An arginine on one of the target's helices lies at the heart of this site, with loops from both chains of an antibody Fv gathered around it. The target is a bacterial HTH arsR-type domain-containing protein, possibly a single domain of it. All structures and binding effects described here come from computation, and none is an experimental finding.

Target sequence: MRAFDVLGDPVRRRILELLAEGERTSGAVTEVITAEFGISQPAVSQHLRVLRDTGFATVRAEGTRRLYAVDAAPLREVDAWLDRFRTR

Starting Fv: VH: EVQLVESGGGLVQPGGSLRLSCAASGFTFSDYAMHWVRQAPGKGLEWVARIDIILGITRYADSVKGRFTISADTSKNTAYLQMNSLRAEDTAVYYCARERDGYDDDGDFFDYWGQGTLVTVSS VL: DIQMTQSPSSLSASVGDRVTITCRASQDLGPSADAFLAWYQQKPGKAPKLLIYWASTLQSGVPSRFSGSGSGTDFTLTISSLQPEDFATYYCQQSYLGRYTFGQGTKVEIK

In silico complex, binder last:
Amino acid sequence: MRAFDVLGDPVRRRILELLAEGERTSGAVTEVITAEFGISQPAVSQHLRVLRDTGFATVRAEGTRRLYAVDAAPLREVDAWLDRFRTR
Amino acid sequence: EVQLVESGGGLVQPGGSLRLSCAASGFTFSDYAMHWVRQAPGKGLEWVARIDIILGITRYADSVKGRFTISADTSKNTAYLQMNSLRAEDTAVYYCARERDGYDDDGDFFDYWGQGTLVTVSS
Amino acid sequence: DIQMTQSPSSLSASVGDRVTITCRASQDLGPSADAFLAWYQQKPGKAPKLLIYWASTLQSGVPSRFSGSGSGTDFTLTISSLQPEDFATYYCQQSYLGRYTFGQGTKVEIK
Repeated sequence: MRAFDVLGDPVRRRILELLAEGERTSGAVTEVITAEFGISQPAVSQHLRVLRDTGFATVRAEGTRRLYAVDAAPLREVDAWLDRFRTR
Repeated sequence: EVQLVESGGGLVQPGGSLRLSCAASGFTFSDYAMHWVRQAPGKGLEWVARIDIILGITRYADSVKGRFTISADTSKNTAYLQMNSLRAEDTAVYYCARERDGYDDDGDFFDYWGQGTLVTVSS
Repeated sequence: DIQMTQSPSSLSASVGDRVTITCRASQDLGPSADAFLAWYQQKPGKAPKLLIYWASTLQSGVPSRFSGSGSGTDFTLTISSLQPEDFATYYCQQSYLGRYTFGQGTKVEIK
């Protein structure tokens, strides 16, 4: 799945904004996203799974907690594409 | 009780097609991701495909990409594997498996498996 | 793709023995590699059964004689006192970045 496909979904963009503010558990992300979008908890979990599997988010264990954080590395594809238009 | 029942296996010639079904019961089907995993006779396990049922996102092993299609029908609580352009090396027992827990950090592993269905590809 | 190599490929043991099986990934499974490693047990003619996930967490209903450890590229499954029902083939499985690969299996046989 390419970076533009990942970012094309408003739920995933909002999750990335939350994670850019700081590390969060999946439960903390779910609480905000279910309230804002009215989608189910399993749906939020699947969006987080997409972000993790495509490298936009990393997960680390802290005891029994799993903390998600944003990883900007996949955004290089988007930057490279945008640079084609910025030379004007 | 969680149950997964595969069907549709059989003997098929190389280049042929076959569709496998995985009938699910005992859980909320749409909350989970489903997988196909195969095992050639006397060999180890090989992951084949995944579908996230809520988002409809699919992934495939490189060995089957372009030939196999995973899908699901939530009205029937059934996942499918459409296998086209079959080859001798596709001969295996095919298992469907449920990805553990659809709404927590517990994904990535298969907590329930069906009994398997045998696909034999030979002349 | 990430290759998972198990060692040994087979072993013979007696009831009561301590058994150790290793699994090595061809590359690091990320900053929390344990989050992406599971172990399965498979008996002849049966589907695999999940034993351990997150490298060390026992699945519900799995006896406490099973334990797992490891991180990075090296992982271990231990059976502290082998029982007659534990003679089976064991597989490790990684799931890093949505790619799923199994080790080739380790067959545990009665001596």

Numbering is sequential along each chain and follows no antibody scheme. Binder residues carry the label VH or VL, and unlabelled residues belong to the target.

The arginine is Arg49. In the starting model it forms salt bridges with VH Glu99 and VH Asp108 and a hydrogen bond with VL Tyr100. CDR-H2 covers the preceding stretch, from Pro42 to His47, while VL reaches Arg52, Asp53 and the strands bearing Val59 and Arg66. Each mutant is built on and compared with the reference, the best design so far, which at first is the starting Fv.

## VH Asp108Asn

VH Asp108Asn leaves the predicted hold on the target about as it was, and the reference stays. In CDR-H3, the aspartate pairs with Arg49 and Arg52 but also sits near the negative Asp53. Asparagine has just a hydrogen bond to Arg52. The lost attraction may be offset by that bond and by relief from repulsion.

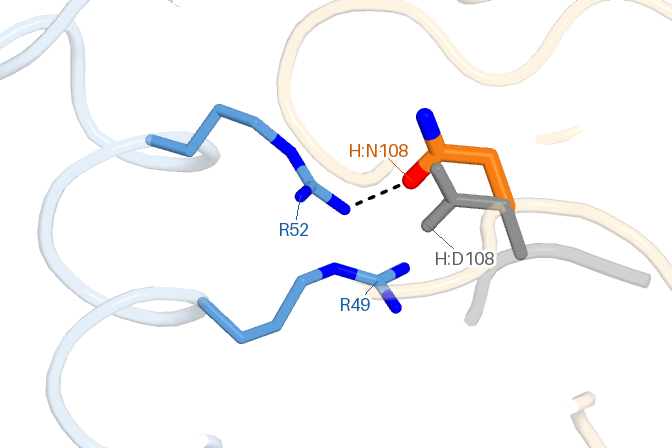
VH Asp108Asn beside Arg49 and Arg52, with the old side chain gray, the new one orange and target residues blue. Dashes in these pictures mark polar contacts in a single prediction; the text follows the consensus of the predictions, so the two can differ.

## VH Ile53Leu and VH Arg100Phe

With VH Ile53Leu and VH Arg100Phe, the modelled interaction suffers. Neither position, in CDR-H2 and CDR-H3 respectively, keeps a steady contact with the target before or after, and VH Ile54 even gains packing against Gln46. The contacts do not explain the loss.

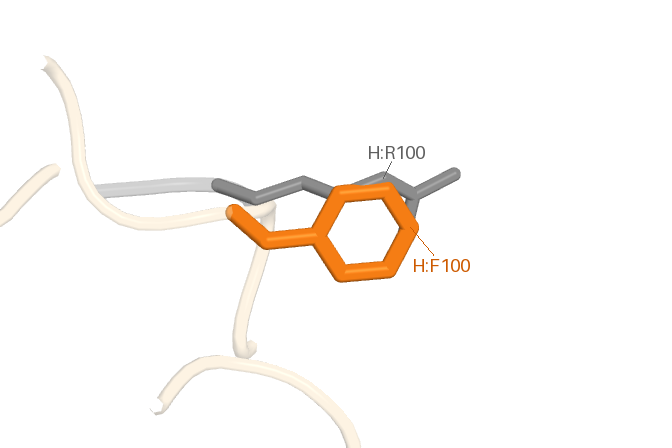
VH Arg100Phe, with no target residue near enough to be drawn.

## VL Leu97Val

For VL Leu97Val, predicted binding deteriorates relative to the reference. The CDR-L3 leucine only grazes Arg52, Asp53 and Gly55. Valine rests against Asp53, and VH Asp108 is no longer close to that like charge. Neither change looks harmful, so the cause is unclear.

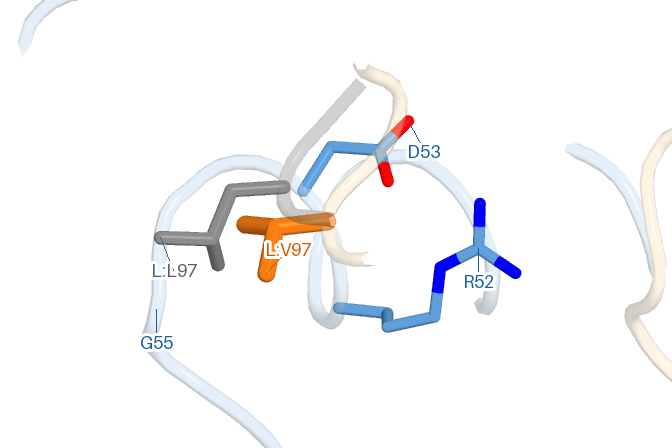
VL Leu97Val near Arg52, Asp53 and Gly55.

## VH Leu55Ile and VL Ser32Asp

VH Leu55Ile and VL Ser32Asp leave the predicted hold far looser. In the reference, VH Leu55 of CDR-H2 lies against Gln46 and His47, while VL Ser32 of CDR-L1 touches Arg60 and hydrogen-bonds to the Ala61 backbone. The mutant cannot be placed reliably on the target, so its contacts are unknown. Isoleucine branches closer to the backbone and aspartate adds a charge, and either could spoil a close fit.

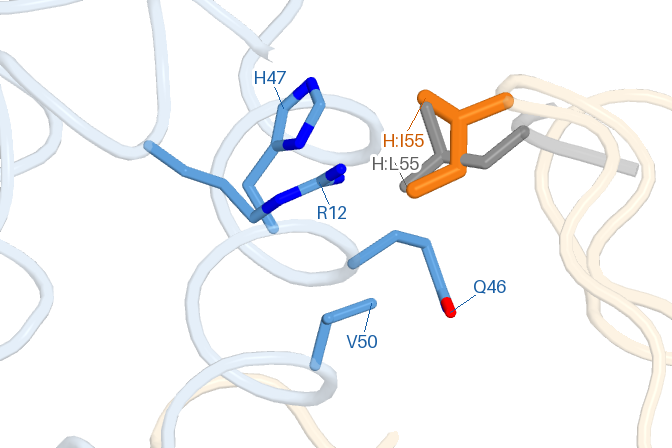
VH Leu55Ile with Arg12, Gln46, His47 and Val50.

## VH Gly107Lys and VL Gly98Arg

The computed interaction suffers badly with VH Gly107Lys and VL Gly98Arg. VH Gly107 in CDR-H3 originally brushes Arg49, and the backbone of VL Gly98 in CDR-L3 hydrogen-bonds to Asp53. No dependable binding geometry emerges for the mutant. Long positive side chains near Arg49 and Arg52 plausibly bring crowding and repulsion, though the two mutations cannot be separated.

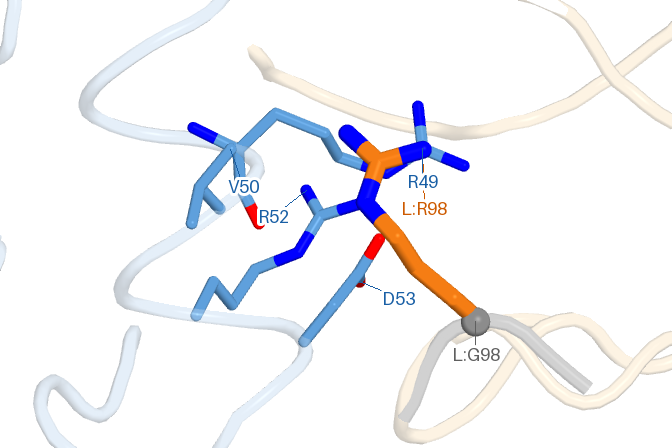
VL Gly98Arg, laid onto the earlier design's pose, with Arg49, Val50, Arg52 and Asp53.

## VL Phe36Trp and VL Gly98Leu

For VL Phe36Trp with VL Gly98Leu, predicted binding deteriorates sharply. The CDR-L1 phenylalanine sits against Arg52 and Val59 in the reference, whereas the mutant's position on the target is uncertain. Both mutations add bulk where room may be limited. VL Gly98 is again replaced in a large loss, which hints that glycine matters there without isolating its effect.

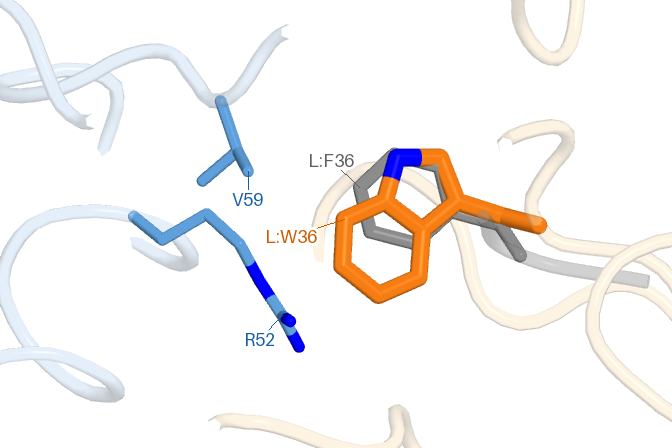
VL Phe36Trp beside Arg52 and Val59.

## VH Leu55Met

VH Leu55Met leaves the modelled hold far looser than in the reference. Leucine's packing against Gln46 and His47 gives way to a complex with no trustworthy arrangement. Methionine is also nonpolar and similar in volume, but it is unbranched and more flexible. This spot therefore seems to depend on leucine's shape as well as its hydrophobicity.

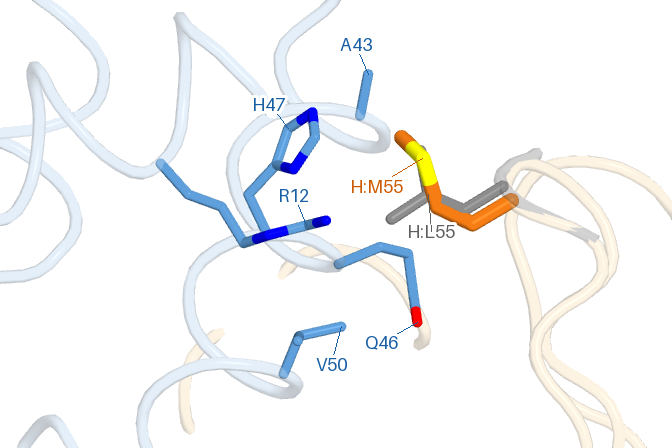
VH Leu55Met among Arg12, Ala43, Gln46, His47 and Val50.

## VH Leu55Thr and VH Tyr103Asp

The predicted interaction of the VH Leu55Thr and VH Tyr103Asp mutant suffers heavily, and its contacts cannot be assigned with confidence. Threonine is probably too short to cover Gln46 and His47 as leucine does. Aspartate removes the CDR-H3 ring that leans on Gln41. Given the methionine result, the change at VH Leu55 might be enough, but both may contribute.

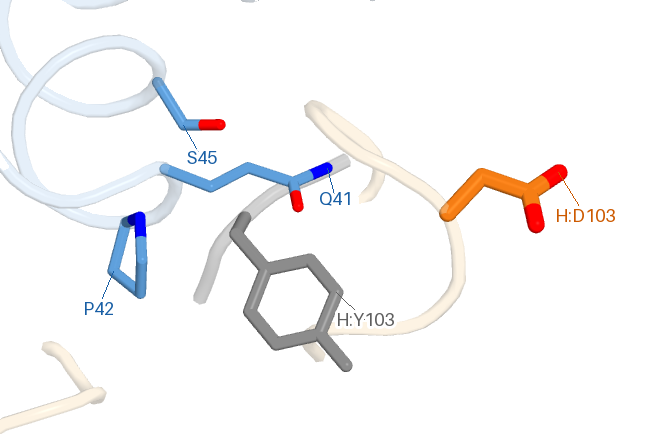
VH Tyr103Asp, superposed on the earlier design's pose, with Gln41, Pro42 and Ser45.

## VH Ala33Thr

For VH Ala33Thr, predicted binding improves, and this mutant becomes the reference. The CDR-H1 alanine has no lasting contact, whereas threonine reaches Arg49 and packs against it.

The surroundings adjust too. VH Asp52 gains a salt bridge to Arg49, VH Arg50 trades its hydrogen bond with Gln46 for a salt bridge to Asp53, and the VH Ile54 backbone bonds to Gln46. A slightly larger side chain appears to fill a gap and steady Arg49 where the nearby charges can pair well.

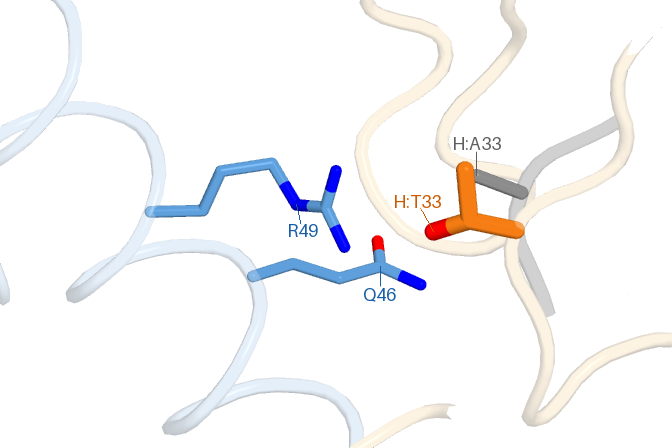
VH Ala33Thr next to Gln46 and Arg49.

## VH Asp101Leu and VH Asp108Pro

VH Asp101Leu and VH Asp108Pro leave the predicted hold tighter, and both join VH Ala33Thr in the reference. VH Asp101 has no steady partner, while leucine finds a nonpolar one in the ring of Pro42. VH Pro108 gives up the salt bridges to Arg49 and Arg52 and only skims those residues.

Elsewhere in CDR-H3, VH Asp104 gains hydrogen bonds to Thr25 and Ser26. Packing is lost between VH Asp52 and Gln46, VH Tyr103 and Gln41, and VL Ser32 and Arg60. The gain could come from the leucine contact, from proline stiffening the loop in a useful shape, or from both.

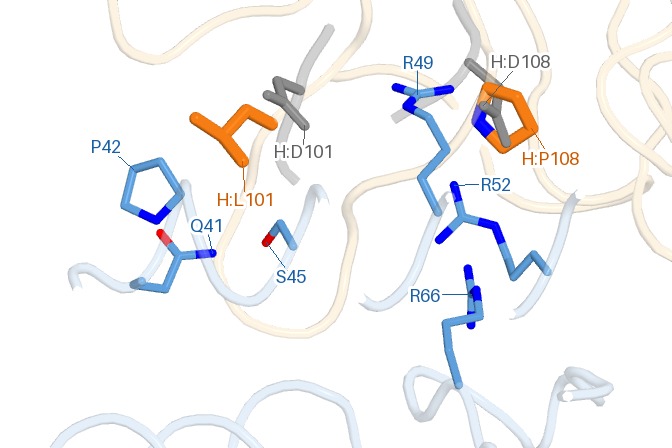
VH Asp108Pro and VH Asp101Leu with Gln41, Pro42, Ser45, Arg49, Arg52 and Arg66.

## VH Tyr103Ser and VH Gly107Asn

With VH Tyr103Ser and VH Gly107Asn, the modelled interaction suffers. The tyrosine now rests on Gly27, and serine replaces that packing with a backbone hydrogen bond to Ser26. Asparagine loses the glycine's faint contact with Arg52.

VH Leu101 shifts from Pro42 to Arg49, VH Asp105 loses its salt bridge to Arg66, and VH Asp106 loses its hydrogen bond to Ser45. This suggests a reseating of CDR-H3 that costs more than is recovered by VH Asp52 touching Gln46 and VL Tyr100 bonding to Arg49.

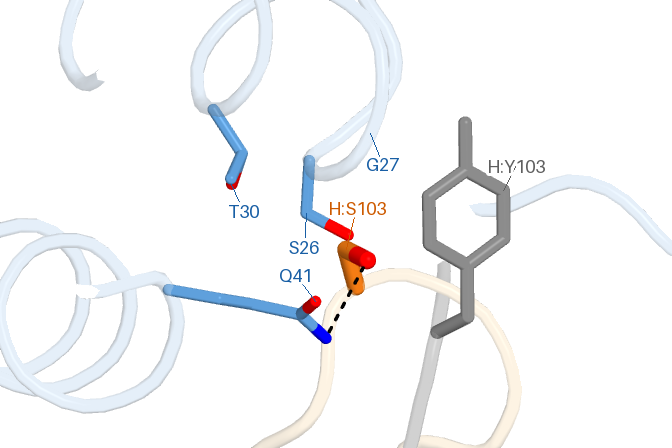
VH Tyr103Ser near Ser26, Gly27, Thr30 and Gln41.

## VH Asp104Tyr

For VH Asp104Tyr, computed binding deteriorates relative to the reference. The aspartate hydrogen-bonds to Thr25, Ser26 and the backbone of Ser26 and Gly27. These lie at the start of a helix, where exposed amide groups welcome a small negative side chain.

Tyrosine makes none of these bonds and scarcely reaches Thr64. The links from VH Asp105 to Arg66 and VH Asp106 to Ser45 also go, although VL Tyr100 gains a bond to Arg49. The aspartate probably anchors this whole stretch of loop.

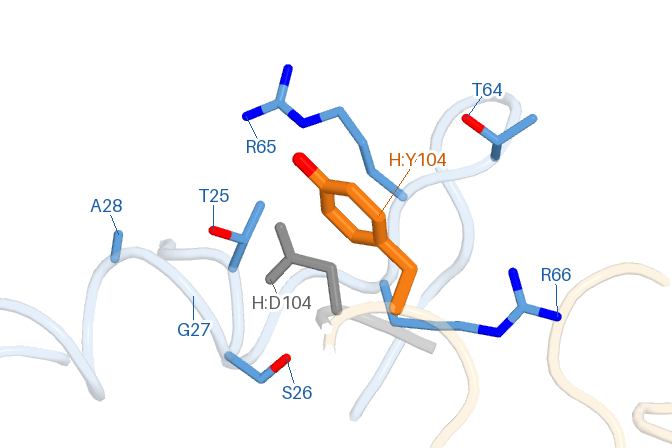
VH Asp104Tyr with Thr25, Ser26, Gly27, Thr64, Arg66 and their neighbours.

## VH Arg50Lys

VH Arg50Lys leaves the predicted hold looser. This CDR-H2 arginine lies close to the positive Arg49, but it also packs against it and forms a salt bridge with Asp53. Lysine keeps only the unfavorable closeness of like charges. The reach and flat guanidinium group of arginine seem to supply what charge alone cannot.

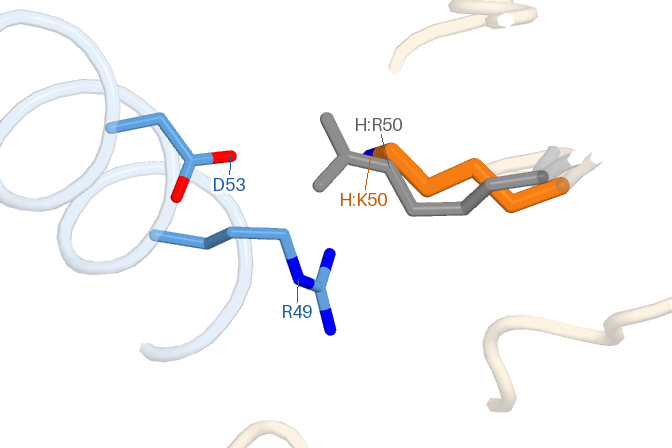
VH Arg50Lys beside Arg49 and Asp53.

## VH Asp52Glu and VH Ile54Asp

The interaction is predicted to suffer greatly with VH Asp52Glu and VH Ile54Asp, both in CDR-H2. Glutamate keeps the salt bridge to Arg49 and adds packing there, but its extra length brings negative charge near Asp53. VH Ile54 covers Pro42, Ala43 and Gln46 and bonds to Gln46 through its backbone, whereas aspartate hardly meets Gln46.

VH Arg50 also stops packing against Arg49, VH Leu55 loses a backbone bond to Gln46, and VH Arg59 loses a salt bridge to Asp53. The VH Asp31 backbone picks up a bond to Gln46, apparently too little to compensate.

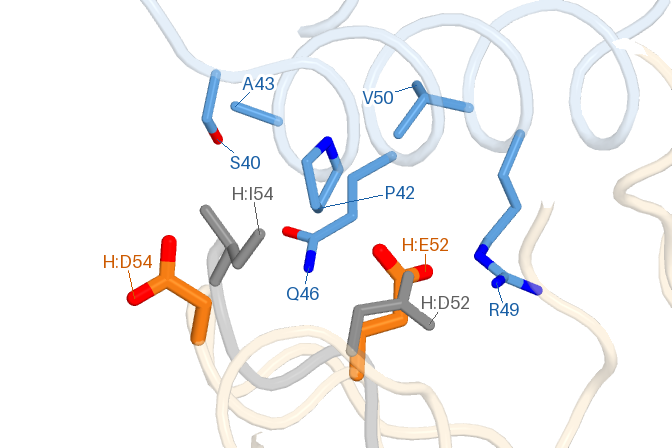
VH Ile54Asp and VH Asp52Glu with Ser40, Pro42, Ala43, Gln46, Arg49 and Val50.

## VH Ile54Asp

For VH Ile54Asp alone, predicted binding deteriorates steeply, so this mutation does not need the glutamate to cause a large loss. The cover over Pro42 and Ala43 again disappears, along with the contacts of VH Arg50 with Arg49 and VH Arg59 with Asp53, and VH Asp31 again bonds to Gln46. Proline and alanine side chains offer a carboxylate no partner, which likely explains why a nonpolar residue suits this patch.

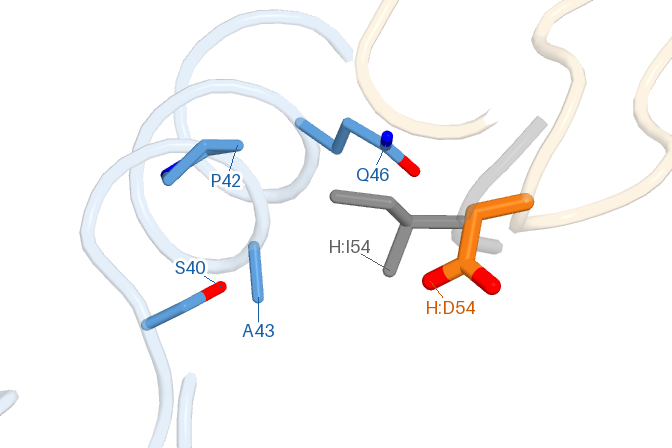
VH Ile54Asp facing Ser40, Pro42, Ala43 and Gln46.

## VH Leu55Arg

VH Leu55Arg leaves the expected hold far looser. Leucine supplies packing against Gln46 and His47 and a backbone hydrogen bond to Gln46, while the arginine mutant finds no convincing placement. A long, charged side chain presumably fits poorly here, in keeping with the narrow shape preference suggested by the other replacements.

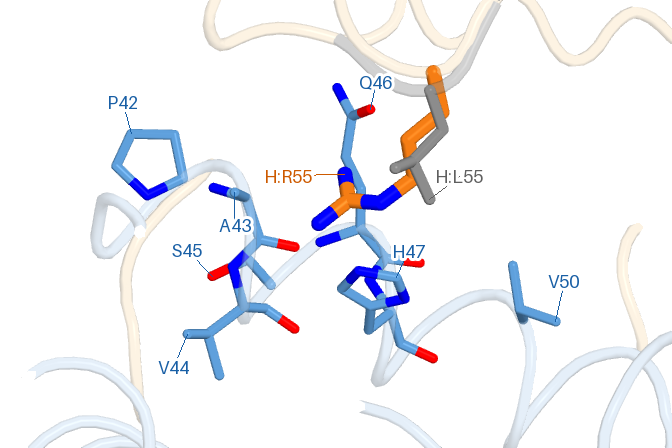
VH Leu55Arg, laid onto the earlier design's pose, with Pro42 through His47 and Val50.

## VL Phe36Leu

The modelled interaction benefits from VL Phe36Leu, which is carried into the reference. Leucine keeps the phenylalanine's contact with Val59 and lets go of Arg52. VL Ser32 gains a backbone-to-backbone hydrogen bond with Val59, VH Tyr103 settles against Thr30, and the VH Asp104 backbone bonds to Arg66.

A smaller nonpolar residue may let the binder sit closer to the target's strands. That reading fits the poor prediction with tryptophan here, although that mutant carries a second mutation.

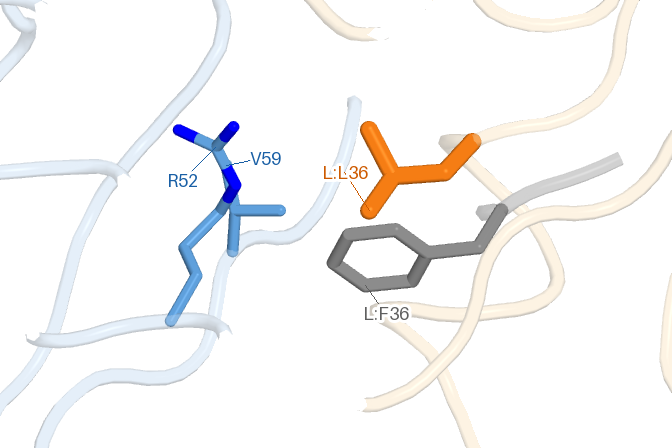
VL Phe36Leu beside Arg52 and Val59.

## VH Asp31Leu and VH Asp104Leu

For VH Asp31Leu with VH Asp104Leu, predicted binding deteriorates severely. In CDR-H1, VH Leu31 touches Pro42 just as the aspartate does. VH Leu104 loses the hydrogen bonds to Ser26, Gly27 and Arg66 and keeps only glancing contact.

The polar links from VH Thr33 to Arg49, VH Asp105 to Arg66 and VH Asp106 to Ser45 vanish as well. The resemblance to VH Asp104Tyr points to the missing anchor, though VH Asp31Leu may add to the damage.

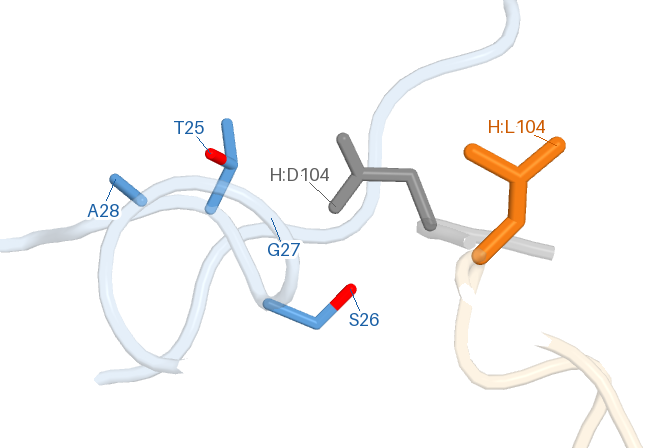
VH Asp104Leu near Thr25, Ser26, Gly27 and Ala28.

## The resulting design

The best design overall carries VH Ala33Thr, VH Asp101Leu, VH Asp108Pro and VL Phe36Leu. It is predicted to bind far better than the starting Fv, and its interface is modelled with confidence.

Final Fv: VH: EVQLVESGGGLVQPGGSLRLSCAASGFTFSDYTMHWVRQAPGKGLEWVARIDIILGITRYADSVKGRFTISADTSKNTAYLQMNSLRAEDTAVYYCARERLGYDDDGPFFDYWGQGTLVTVSS VL: DIQMTQSPSSLSASVGDRVTITCRASQDLGPSADALLAWYQQKPGKAPKLLIYWASTLQSGVPSRFSGSGSGTDFTLTISSLQPEDFATYYCQQSYLGRYTFGQGTKVEIK

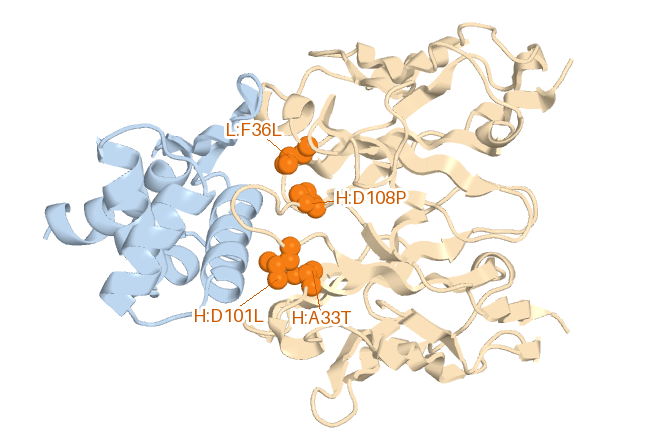
The whole final complex, with the target pale blue, the binder pale orange and the side chains that differ from the start as orange spheres.

## What this target wants

The predictions favor a close-fitting polar surround for Arg49: threonine at VH 33, carboxylates at VH 52 and VH 99, and tyrosine at VL 100. Arginine at VH 50 ties this cluster to Asp53. Salt bridges from VH 108 appear dispensable.

Along the helix from Pro42 to His47, they favor branched nonpolar side chains, above all VH Ile54 and VH Leu55. VH Leu101 adds to this cover, though its benefit is seen only together with VH Pro108. At Ser26 and Gly27 the preferred partner is VH Asp104, which seems to hold VH Asp105 at Arg66 and VH Asp106 at Ser45. Against Val59, leucine at VL 36 does better than phenylalanine.

The predictions argue against a negative charge at VH 54, any tested replacement of VH Leu55, lysine at VH 50, valine at VL 97 and bulky uncharged residues at VH 104. Large side chains in place of VL Gly98 or VH Gly107, and loss of the VH Tyr103 ring, also look unfavorable, although that evidence comes only from double mutants.